Engineer: The target is a dystroglycan-like protein from Dorcoceras hygrometricum: MASSYISNALQINFDSVLGIQDNYGMVNMFRALEATGLRGFLGCSSVLYEQELEQFFDTTLIEDGDITCAVSGKYVAISASRFAGIFNLSTDGLIDLSEVPNDLVLQARTLFSKSGTPVQFSCKKRLLKYEFCLLNDILAKAISVKAGSFDVVTHERFLMMTAIHFGVKINWSTILFEVLKEMVDRPQKEPRVLGLKFVFFLRATLRLLWERQQSFLP

The starting minibinder is: SEEYQKSMDLVISATNIILIEKKDADDEEVQEEINKLLKAIREATDKVKDKDFKKEAAEFLKAVLEENEDLPSDIRKSLEEIVEKLEKEASQ

Modelled complex:
């Protein structure tokens, strides 16, 4: 293989998936994801820049709410608003997932259920219909800071899934930027969690580096 | 061409979703959804006549097969059949 490394990043082109025939549940789930504005974050292609990523991890700090680092001899500062702009993320809506309307959460417990019996907030993902199992796995791989099994849908992910499905307006830029700051502030020790931070940092860091490189090229 | 790029994007995206789902392939509902994704890959690879597309798609799927030793045997077999067809068509 020309590359022995397949990126851990989820490289899913939303337009392609939305055009697949006879897969109504999956297509509706991706349509709901697109409507949230998460497409720019979840569908972003990634390129491995191992040396630059190591420099990012070695130099990154939180300064006045911004993420700062030094990569290839250049100082980079990522504010919440710059992060939102990089990924075209929603800046409006709920920042506290516990405020997702309880009636929608109760509806989701039945709607997401494979058997039709209401599931618990922290349930085994196999109790869910296929498209919601897939949604859980996408969110867990893209957003979670904690290493662990994806076999259990956490309460937090259940709230995210409910908000996505019912179109509840969520301030995803704030939520995701806080996740990134948490990764920066508390380095992970496990390789699997490091892989998730790698994917997340690649999208944020390399986007900025490529934009600067293109502004210097004719 | 637009058709080339759309079909390559579909092959990559559908394959990546299969790779997410492969550990749950013993679930009948998951297996049915994987089969729909495989069908979409077959249709996309059949639709585009461009030999460079056939070669690129085959190379991508071969890389997936080589790097995923834990694929369930029916998924592996289906992808191998698609690769064989693509390679035959690319070399005609």
């Amino acid at each position: 293989m020309a590359s022995s490394y397949i990126s851990n990043a989820l490289q899913i082109n939303f337009d392609s998936v939305l055009g697949i025939q006879d897969n109504y549940g999956m297509v509706n789930m991706f349509r709901a994801l697109e409507a949230t504005g998460l497409r720019g974050f979840l569908g972003c292609s990634s390129v491995l820049y191992e040396q630059e990523l190591e420099q990012f991890f070695d130099t990154t700090l939180i300064e006045d709410g911004d993420i700062t680092c030094a990569v290839s001899g250049k100082y980079v500062a990522i504010s919440a608003s710059r992060f939102a702009g990089i990924f075209n993320l929603s800046t409006d809506g709920l920042i506290d997932l516990s405020e997702v309307p309880n009636d929608l959460v109760l509806q989701a417990r039945t709607l997401f259920s494979k058997s039709g019996t209401p599931v618990q907030f922290s349930c085994k993902k196999r109790l869910l219909k296929y498209e919601f199992c897939l949604l859980n796995d996408i969110l867990a791989k893209a957003i979670s800071v904690k290493a662990g099994s994806f076999d259990v849908v956490t309460h937090e992910r259940f709230l995210m899934m409910t908000a996505i499905h019912f179109g509840v307006k969520i301030n995803w830029s704030t939520i995701l930027f806080e996740v990134l700051k948490e990764m920066v502030d508390r380095p992970q020790k496990e390789p699997r969690v490091l892989g998730l931070k790698f994917v997340f940092f690649l999208r944020a860091t390399l986007r900025l580096l490529w934009e600067r490189q293109q502004s210097f090229l004719p | 061409s637009e058709e080339y790029q759309k079909s390559m994007d579909l092959v990559i995206s559908a394959t990546n979703i299969i790779l997410i789902e492969k550990k749950d392939a013993d679930d009948e509902e998951v297996q049915e959804e994987i089969n729909k994704l495989l069908k979409a890959i077959r249709e996309a690879t059949d639709k585009v006549k461009d030999k460079d597309f056939k070669k690129e798609a085959a190379e991508f799927l071969k890389a997936v097969l080589e790097e995923n030793e834990d694929l369930p045997s029916d998924i592996r077999k289906s992808l191998e059949e698609i690769v064989e067809k693509l390679e035959k068509e690319a070399s005609q």

How does it sit?

Analyst: All structures and binding effects here are computed, not measured. The binder's first helix lies along target loop residues L10 to N13 and reaches a hydrophobic patch around target F30 and L134. An acidic binder loop faces target K114, K125 and R126, and the second helix runs past target Y130, M26 and I20. Each trial is compared with the best design so far, the reference.

Engineer: Binder E21, in the first helix, rests against target Y130 and L134. Hypothetically, would E21M make binding worse or better?

Analyst: Better, by prediction, so E21M enters the reference. Methionine only grazes those residues, while binder F60 gains contact with target Y5 and binder E29 loses a backbone hydrogen bond to target Y130. The local contacts don't explain the gain.

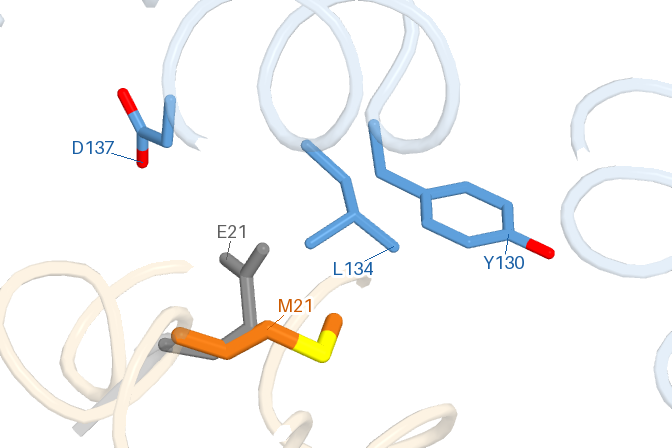
E21M near target Y130, L134 and D137, with the old side chain gray, the new one orange and target residues blue. Dashes in these pictures mark polar contacts in a single prediction; the text counts only contacts that most of the models share.

Engineer: Binder I17, in the same helix, nestles among target I12, V17, M26, F30 and L134. Claim: I17R binds better than the reference. Agree or disagree?

Analyst: Disagree; it is predicted to bind far worse. No reliable placement emerges, probably because a long, charged side chain is costly to bury among hydrophobic residues.

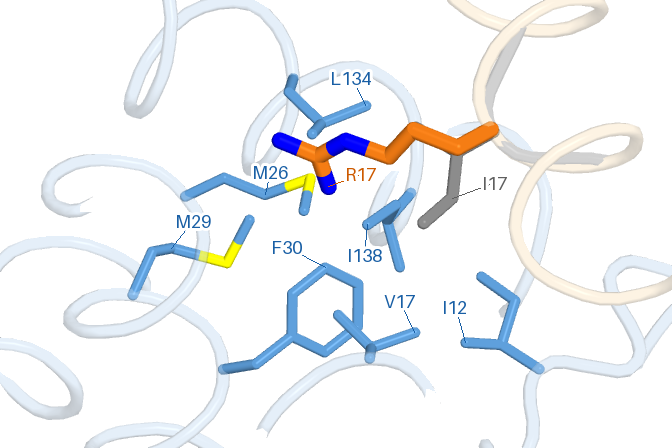
I17R laid onto the earlier design's pose, among target I12, V17, M26, F30 and L134.

Engineer: Binder I20, in the first helix, touches target L10, L134 and D137. Binder E29, in the second, touches target Y130 near E131. With I20P/E29L, would the complex be more or less stable?

Analyst: Far less stable, as modelled, and the binder's position becomes uncertain. Proline may disrupt the helix and remove useful packing, but neither edit is isolated.

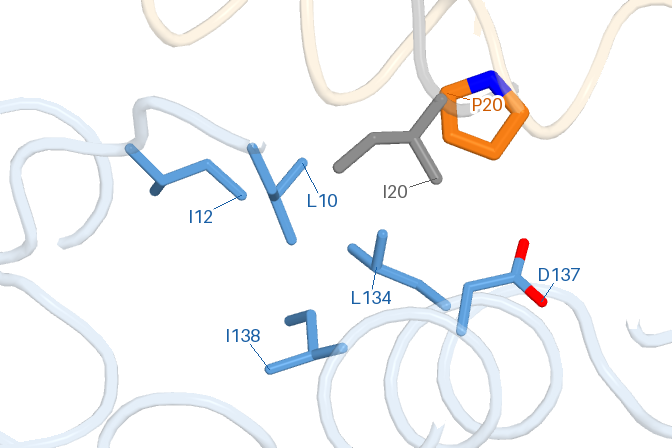
I20P with target L10, I12, L134, D137 and I138.

Engineer: Binder E33, in the second helix, hydrogen-bonds to target N23 and Y130. What is the expected outcome of E33F?

Analyst: Likely improved, and E33F is carried forward. Phenylalanine contacts target Q21, M26, F30 and Y130, and binder K36 gains a salt bridge to target D22. An aromatic ring apparently suits this largely nonpolar patch well enough to outweigh the lost hydrogen bonds.

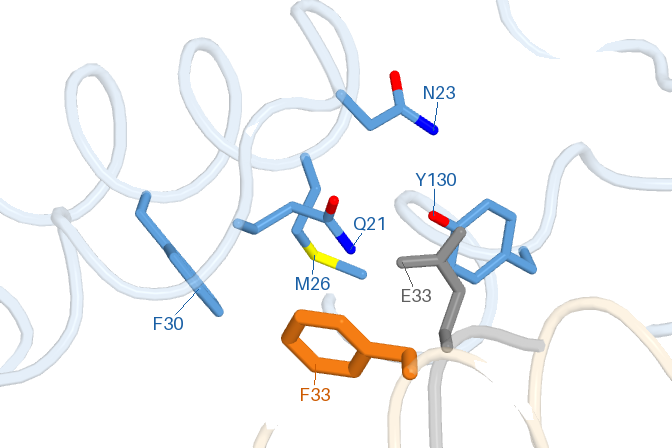
E33F with target Q21, N23, M26, F30 and Y130.

Engineer: Binder loop residue D24 forms salt bridges with target K125 and R126, though it lies near the target's acidic D137. Is it true that D24N would leave binding unaffected?

Analyst: No, predicted binding drops. Asparagine hardly engages any of the three. It is similar in size but neutral, which suggests that the two salt bridges are worth more than relief from the nearby repulsion.

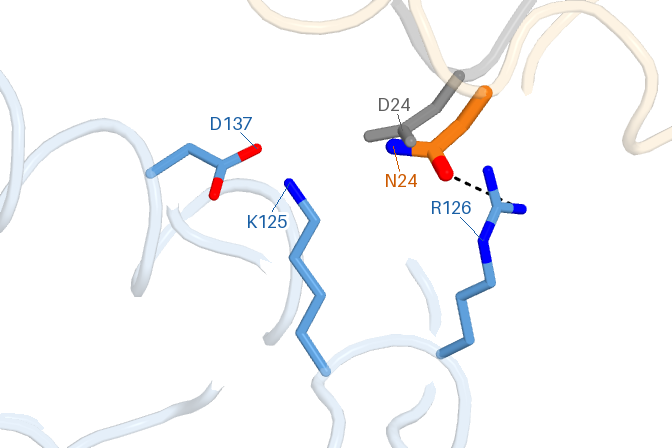
D24N with target K125, R126 and D137.

Engineer: Binder E56, in the third helix, hydrogen-bonds to target Y5. Does E56Q represent an improvement?

Analyst: No; computed binding is neither better nor worse, so the reference stands. Glutamine makes no lasting target contact, so that hydrogen bond seems dispensable.

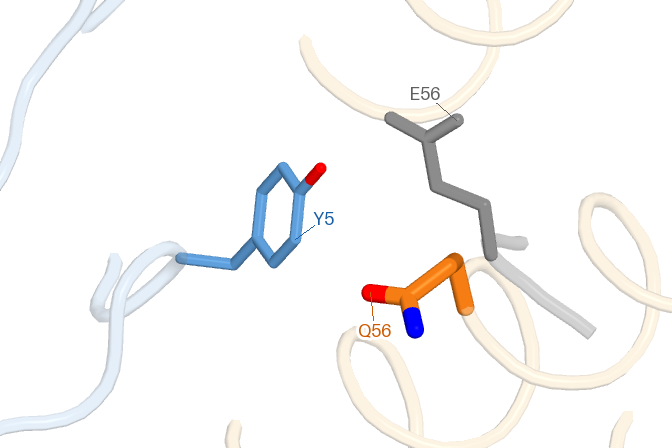
E56Q with target Y5.

Engineer: Binder E29 leans on target Y130. Would E29N make binding worse or better?

Analyst: Neither, in the prediction, and the edit is not kept. Asparagine leans on the same ring, a contact that apparently needs no negative charge.

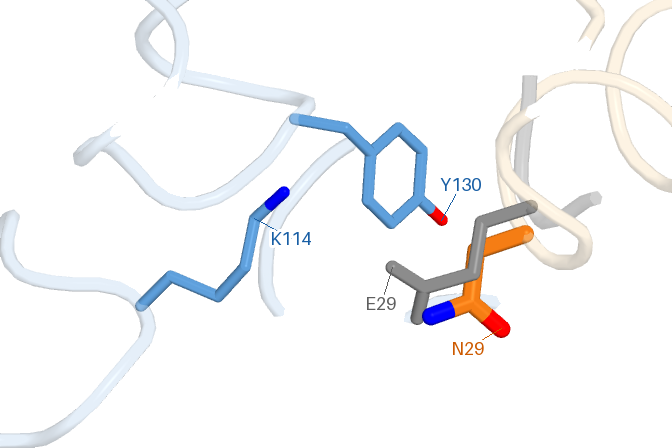
E29N with target K114 and Y130.

Engineer: Binder M21 touches target L134, and binder E67, in the third helix, brushes target I6. Claim: M21E/E67A binds better than the reference. Agree or disagree?

Analyst: Agree, it is predicted to bind better, and both edits are kept. The restored glutamate hydrogen-bonds to target Y130 and lies against Y130, L134 and D137, despite sharing the last one's charge. Alanine just skims target S3 and S4. The hydrogen bond may help, but this trial alone can't divide the credit.

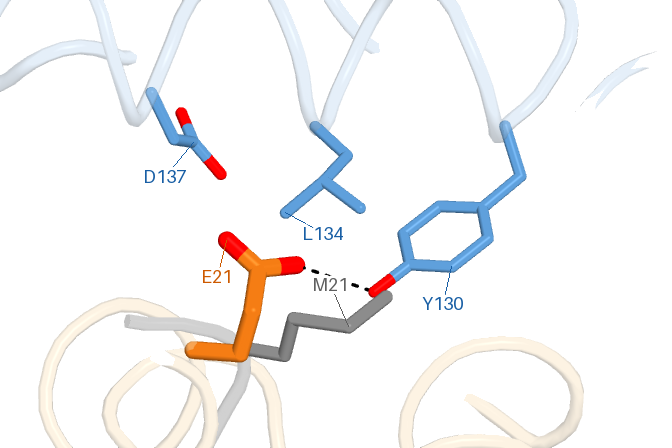
M21E with target Y130, L134 and D137.

Engineer: Binder S13, in the first helix, touches target I12 and hydrogen-bonds to the backbone of target N13. If S13T went in, would the complex be more or less stable?

Analyst: Much less stable, by prediction. Threonine reaches target I12, F14 and V17, but the binder shifts. The bond to target N13 disappears, as does binder N16's bond to the backbone of target Q11. The extra methyl group probably crowds a close fit, so touching more residues brings no benefit.

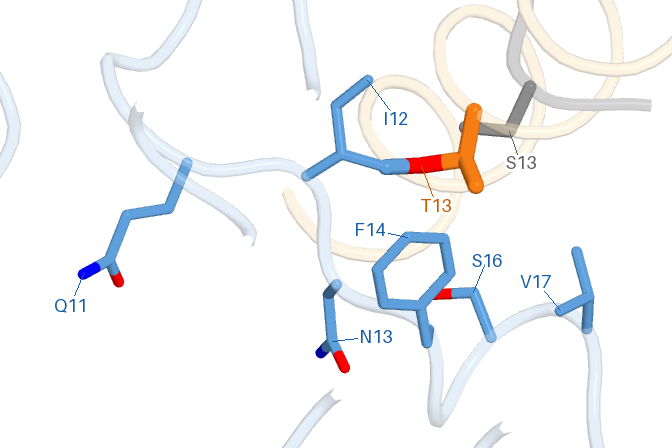
S13T with target Q11, I12, N13, F14 and V17.

Engineer: Binder loop residue K23 pairs with target D137 but sits near the like-charged target K125. Binder A67 skims target S3 and S4. What outcome is expected for K23D/A67E?

Analyst: Likely comparable to the reference, which stays. Aspartate forms a salt bridge with target K141 and touches target G148 and S149, while glutamate meets target S46 and V47. Other contacts are lost, including binder I20's with target L10, so gains and losses may cancel.

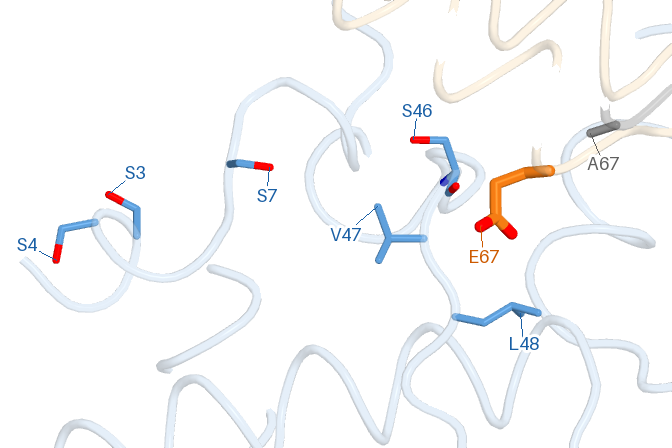
A67E with target S3, S4, S46 and V47.

Engineer: Binder E21 hydrogen-bonds to target Y130, and binder D24 pairs with target K125 and R126. Is it true that E21M/D24S would leave binding unaffected?

Analyst: No, modelled binding falls sharply. Methionine touches target Y130 and L134 without the hydrogen bond, and serine finds no steady partner. Losing polar interactions at both positions is a plausible cause, though their shares are unknown.

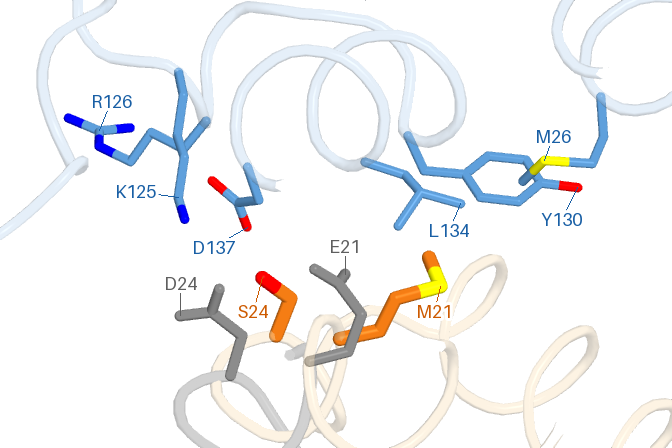
E21M/D24S with target K125, R126, Y130, L134 and D137.

Engineer: Does E21M alone, replacing that same partner of target Y130, improve on the current reference?

Analyst: No, it is a predicted regression. Methionine retains only the contact with target L134. This isolates position 21 and favors glutamate here, perhaps for its hydrogen bond. Yet the same edit helps the starting design, where E21 lacks that bond and E33F and E67A are absent. Its effect appears to depend on the rest of the binder.

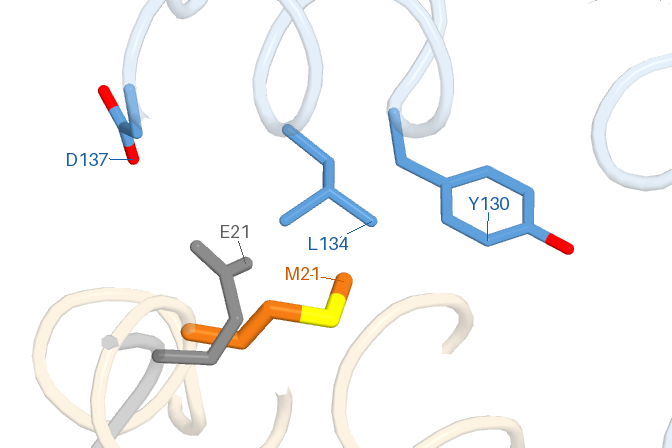
E21M with target Y130, L134 and D137.

Engineer: Binder A14, in the first helix, grazes target V17, and binder A40, in the second, rests on target I20. Hypothetically, would A14L/A40H make binding worse or better?

Analyst: Far worse, as computed. Both new side chains touch target I20, and histidine hydrogen-bonds to target D22. However, binder I17 loses target V17, and binder I20 loses target I138. The added bulk may disturb neighboring packing, though neither edit can be singled out.

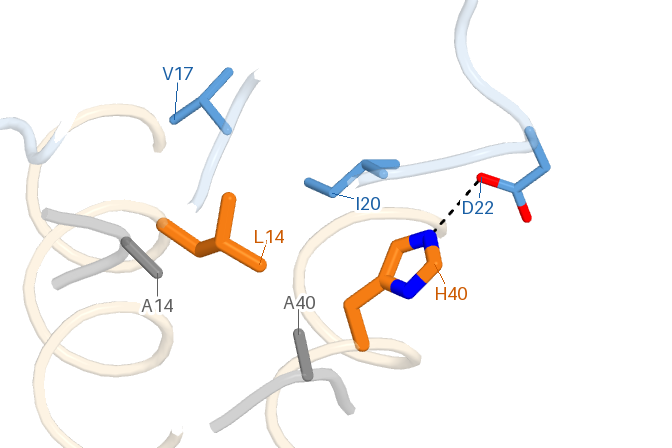
A14L/A40H with target V17, I20 and D22.

Engineer: Binder V30, in the second helix, sits against target Y130. Claim: V30I is a better binder. Agree or disagree?

Analyst: Disagree; it is expected to bind far worse. Isoleucine still touches target Y130, but binder E21 loses its packing against that ring. Space may be tight, although such modest contact changes don't account for so large a drop.

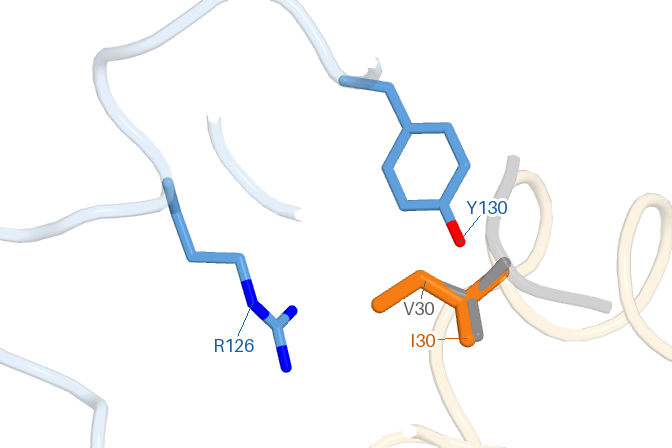
V30I with target R126 and Y130.

Engineer: Binder S13 bonds to the backbone of target N13, and binder D24 bridges to target K125 and R126. Would S13T/D24S make the complex more or less stable?

Analyst: Less stable, in the prediction. Threonine keeps that backbone bond this time, but the binder again shifts and its N16 loses the bond to target Q11. Serine 24 only brushes target K125. The shift and the missing salt bridges may both contribute; the contacts don't settle why the drop is smaller than with S13T alone.

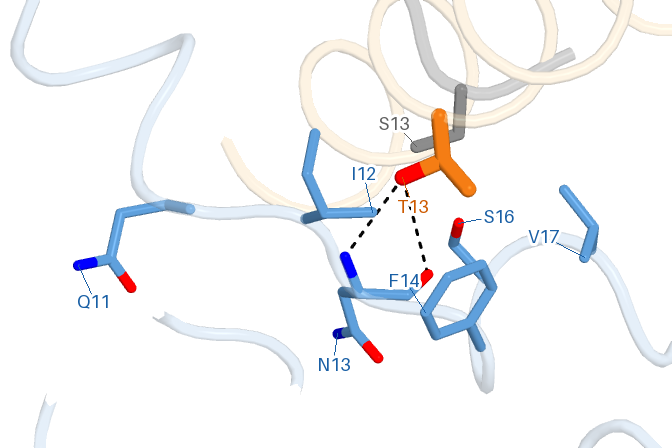
S13T with target Q11, I12, N13, F14 and V17.

Engineer: In the second helix, binder E29 now pairs with target K114 and touches target Y130, while binder L37 touches target I20. Report the expected outcome of E29Y/L37M.

Analyst: Likely much impaired. Tyrosine holds no consistent contact, while methionine stays on target I20. Binder I17 also loses target F30, and binder I20 loses target I138. The lost salt bridge or looser packing could be responsible, and the two edits can't be separated.

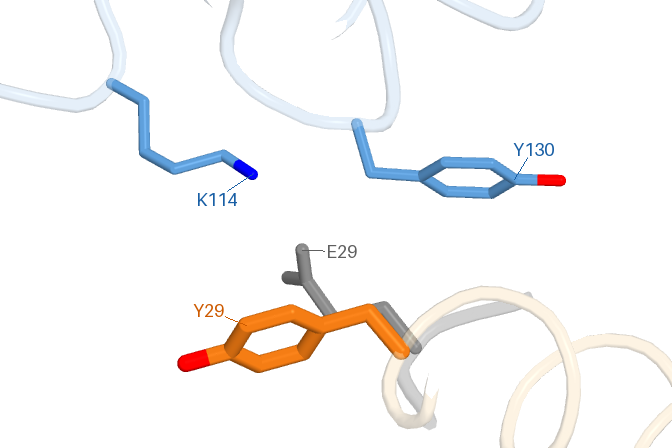
E29Y with target K114 and Y130.

Engineer: Binder D9, in the first helix, makes only glancing contact with target N13 and S16. Is it true that D9I would leave binding unaffected?

Analyst: No, predicted binding drops steeply, with no dependable bound arrangement. A branched, nonpolar side chain may suit this polar edge poorly, but aspartate's faint contacts don't explain the effect.

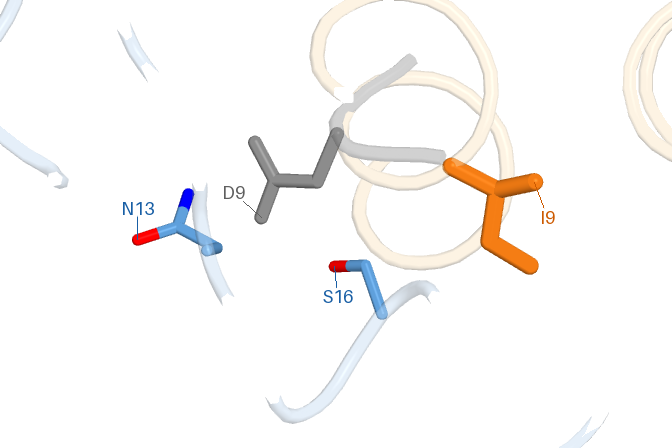
D9I laid onto the earlier design's pose, with target N13 and S16.

Engineer: Which design comes out best overall?

Analyst: The starting design with E33F/E67A, position 21 having returned to glutamate. It is predicted to bind far better than the start, with a confidently modelled interface. Its sequence is: SEEYQKSMDLVISATNIILIEKKDADDEEVQEFINKLLKAIREATDKVKDKDFKKEAAEFLKAVLEANEDLPSDIRKSLEEIVEKLEKEASQ

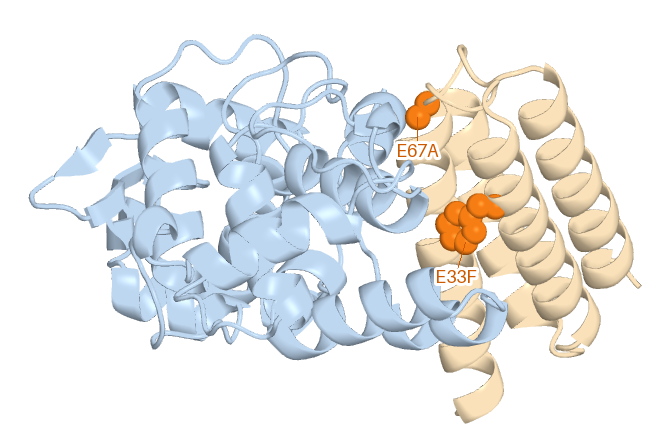
The whole final complex, with the target pale blue, the binder pale orange and the side chains changed by E33F/E67A as orange spheres.

Engineer: What does this target want from a binder?

Analyst: The predictions favor a hydrophobic center: binder I17 against target I12, V17 and F30, binder I20 against target L10 and I138, and an aromatic F33 against target M26, F30, Y130 and L134. Beside it, they favor a small serine at binder position 13, which, together with binder N16, hydrogen-bonds to the target loop's backbone. They also favor a negative charge at binder position 24 for target K125 and R126 and, in the final setting, glutamate at 21 for target Y130.

Binder E56Q and E29N are tolerated where tried, and alanine at 67 has no demonstrated benefit of its own. The predictions argue against arginine at binder position 17, neutralizing 24, isoleucine at 9, and even one extra carbon at 13 or 30. Proline at 20, added bulk at 14 and 40, and E29Y/L37M also look unfavorable, though that evidence comes only from paired edits.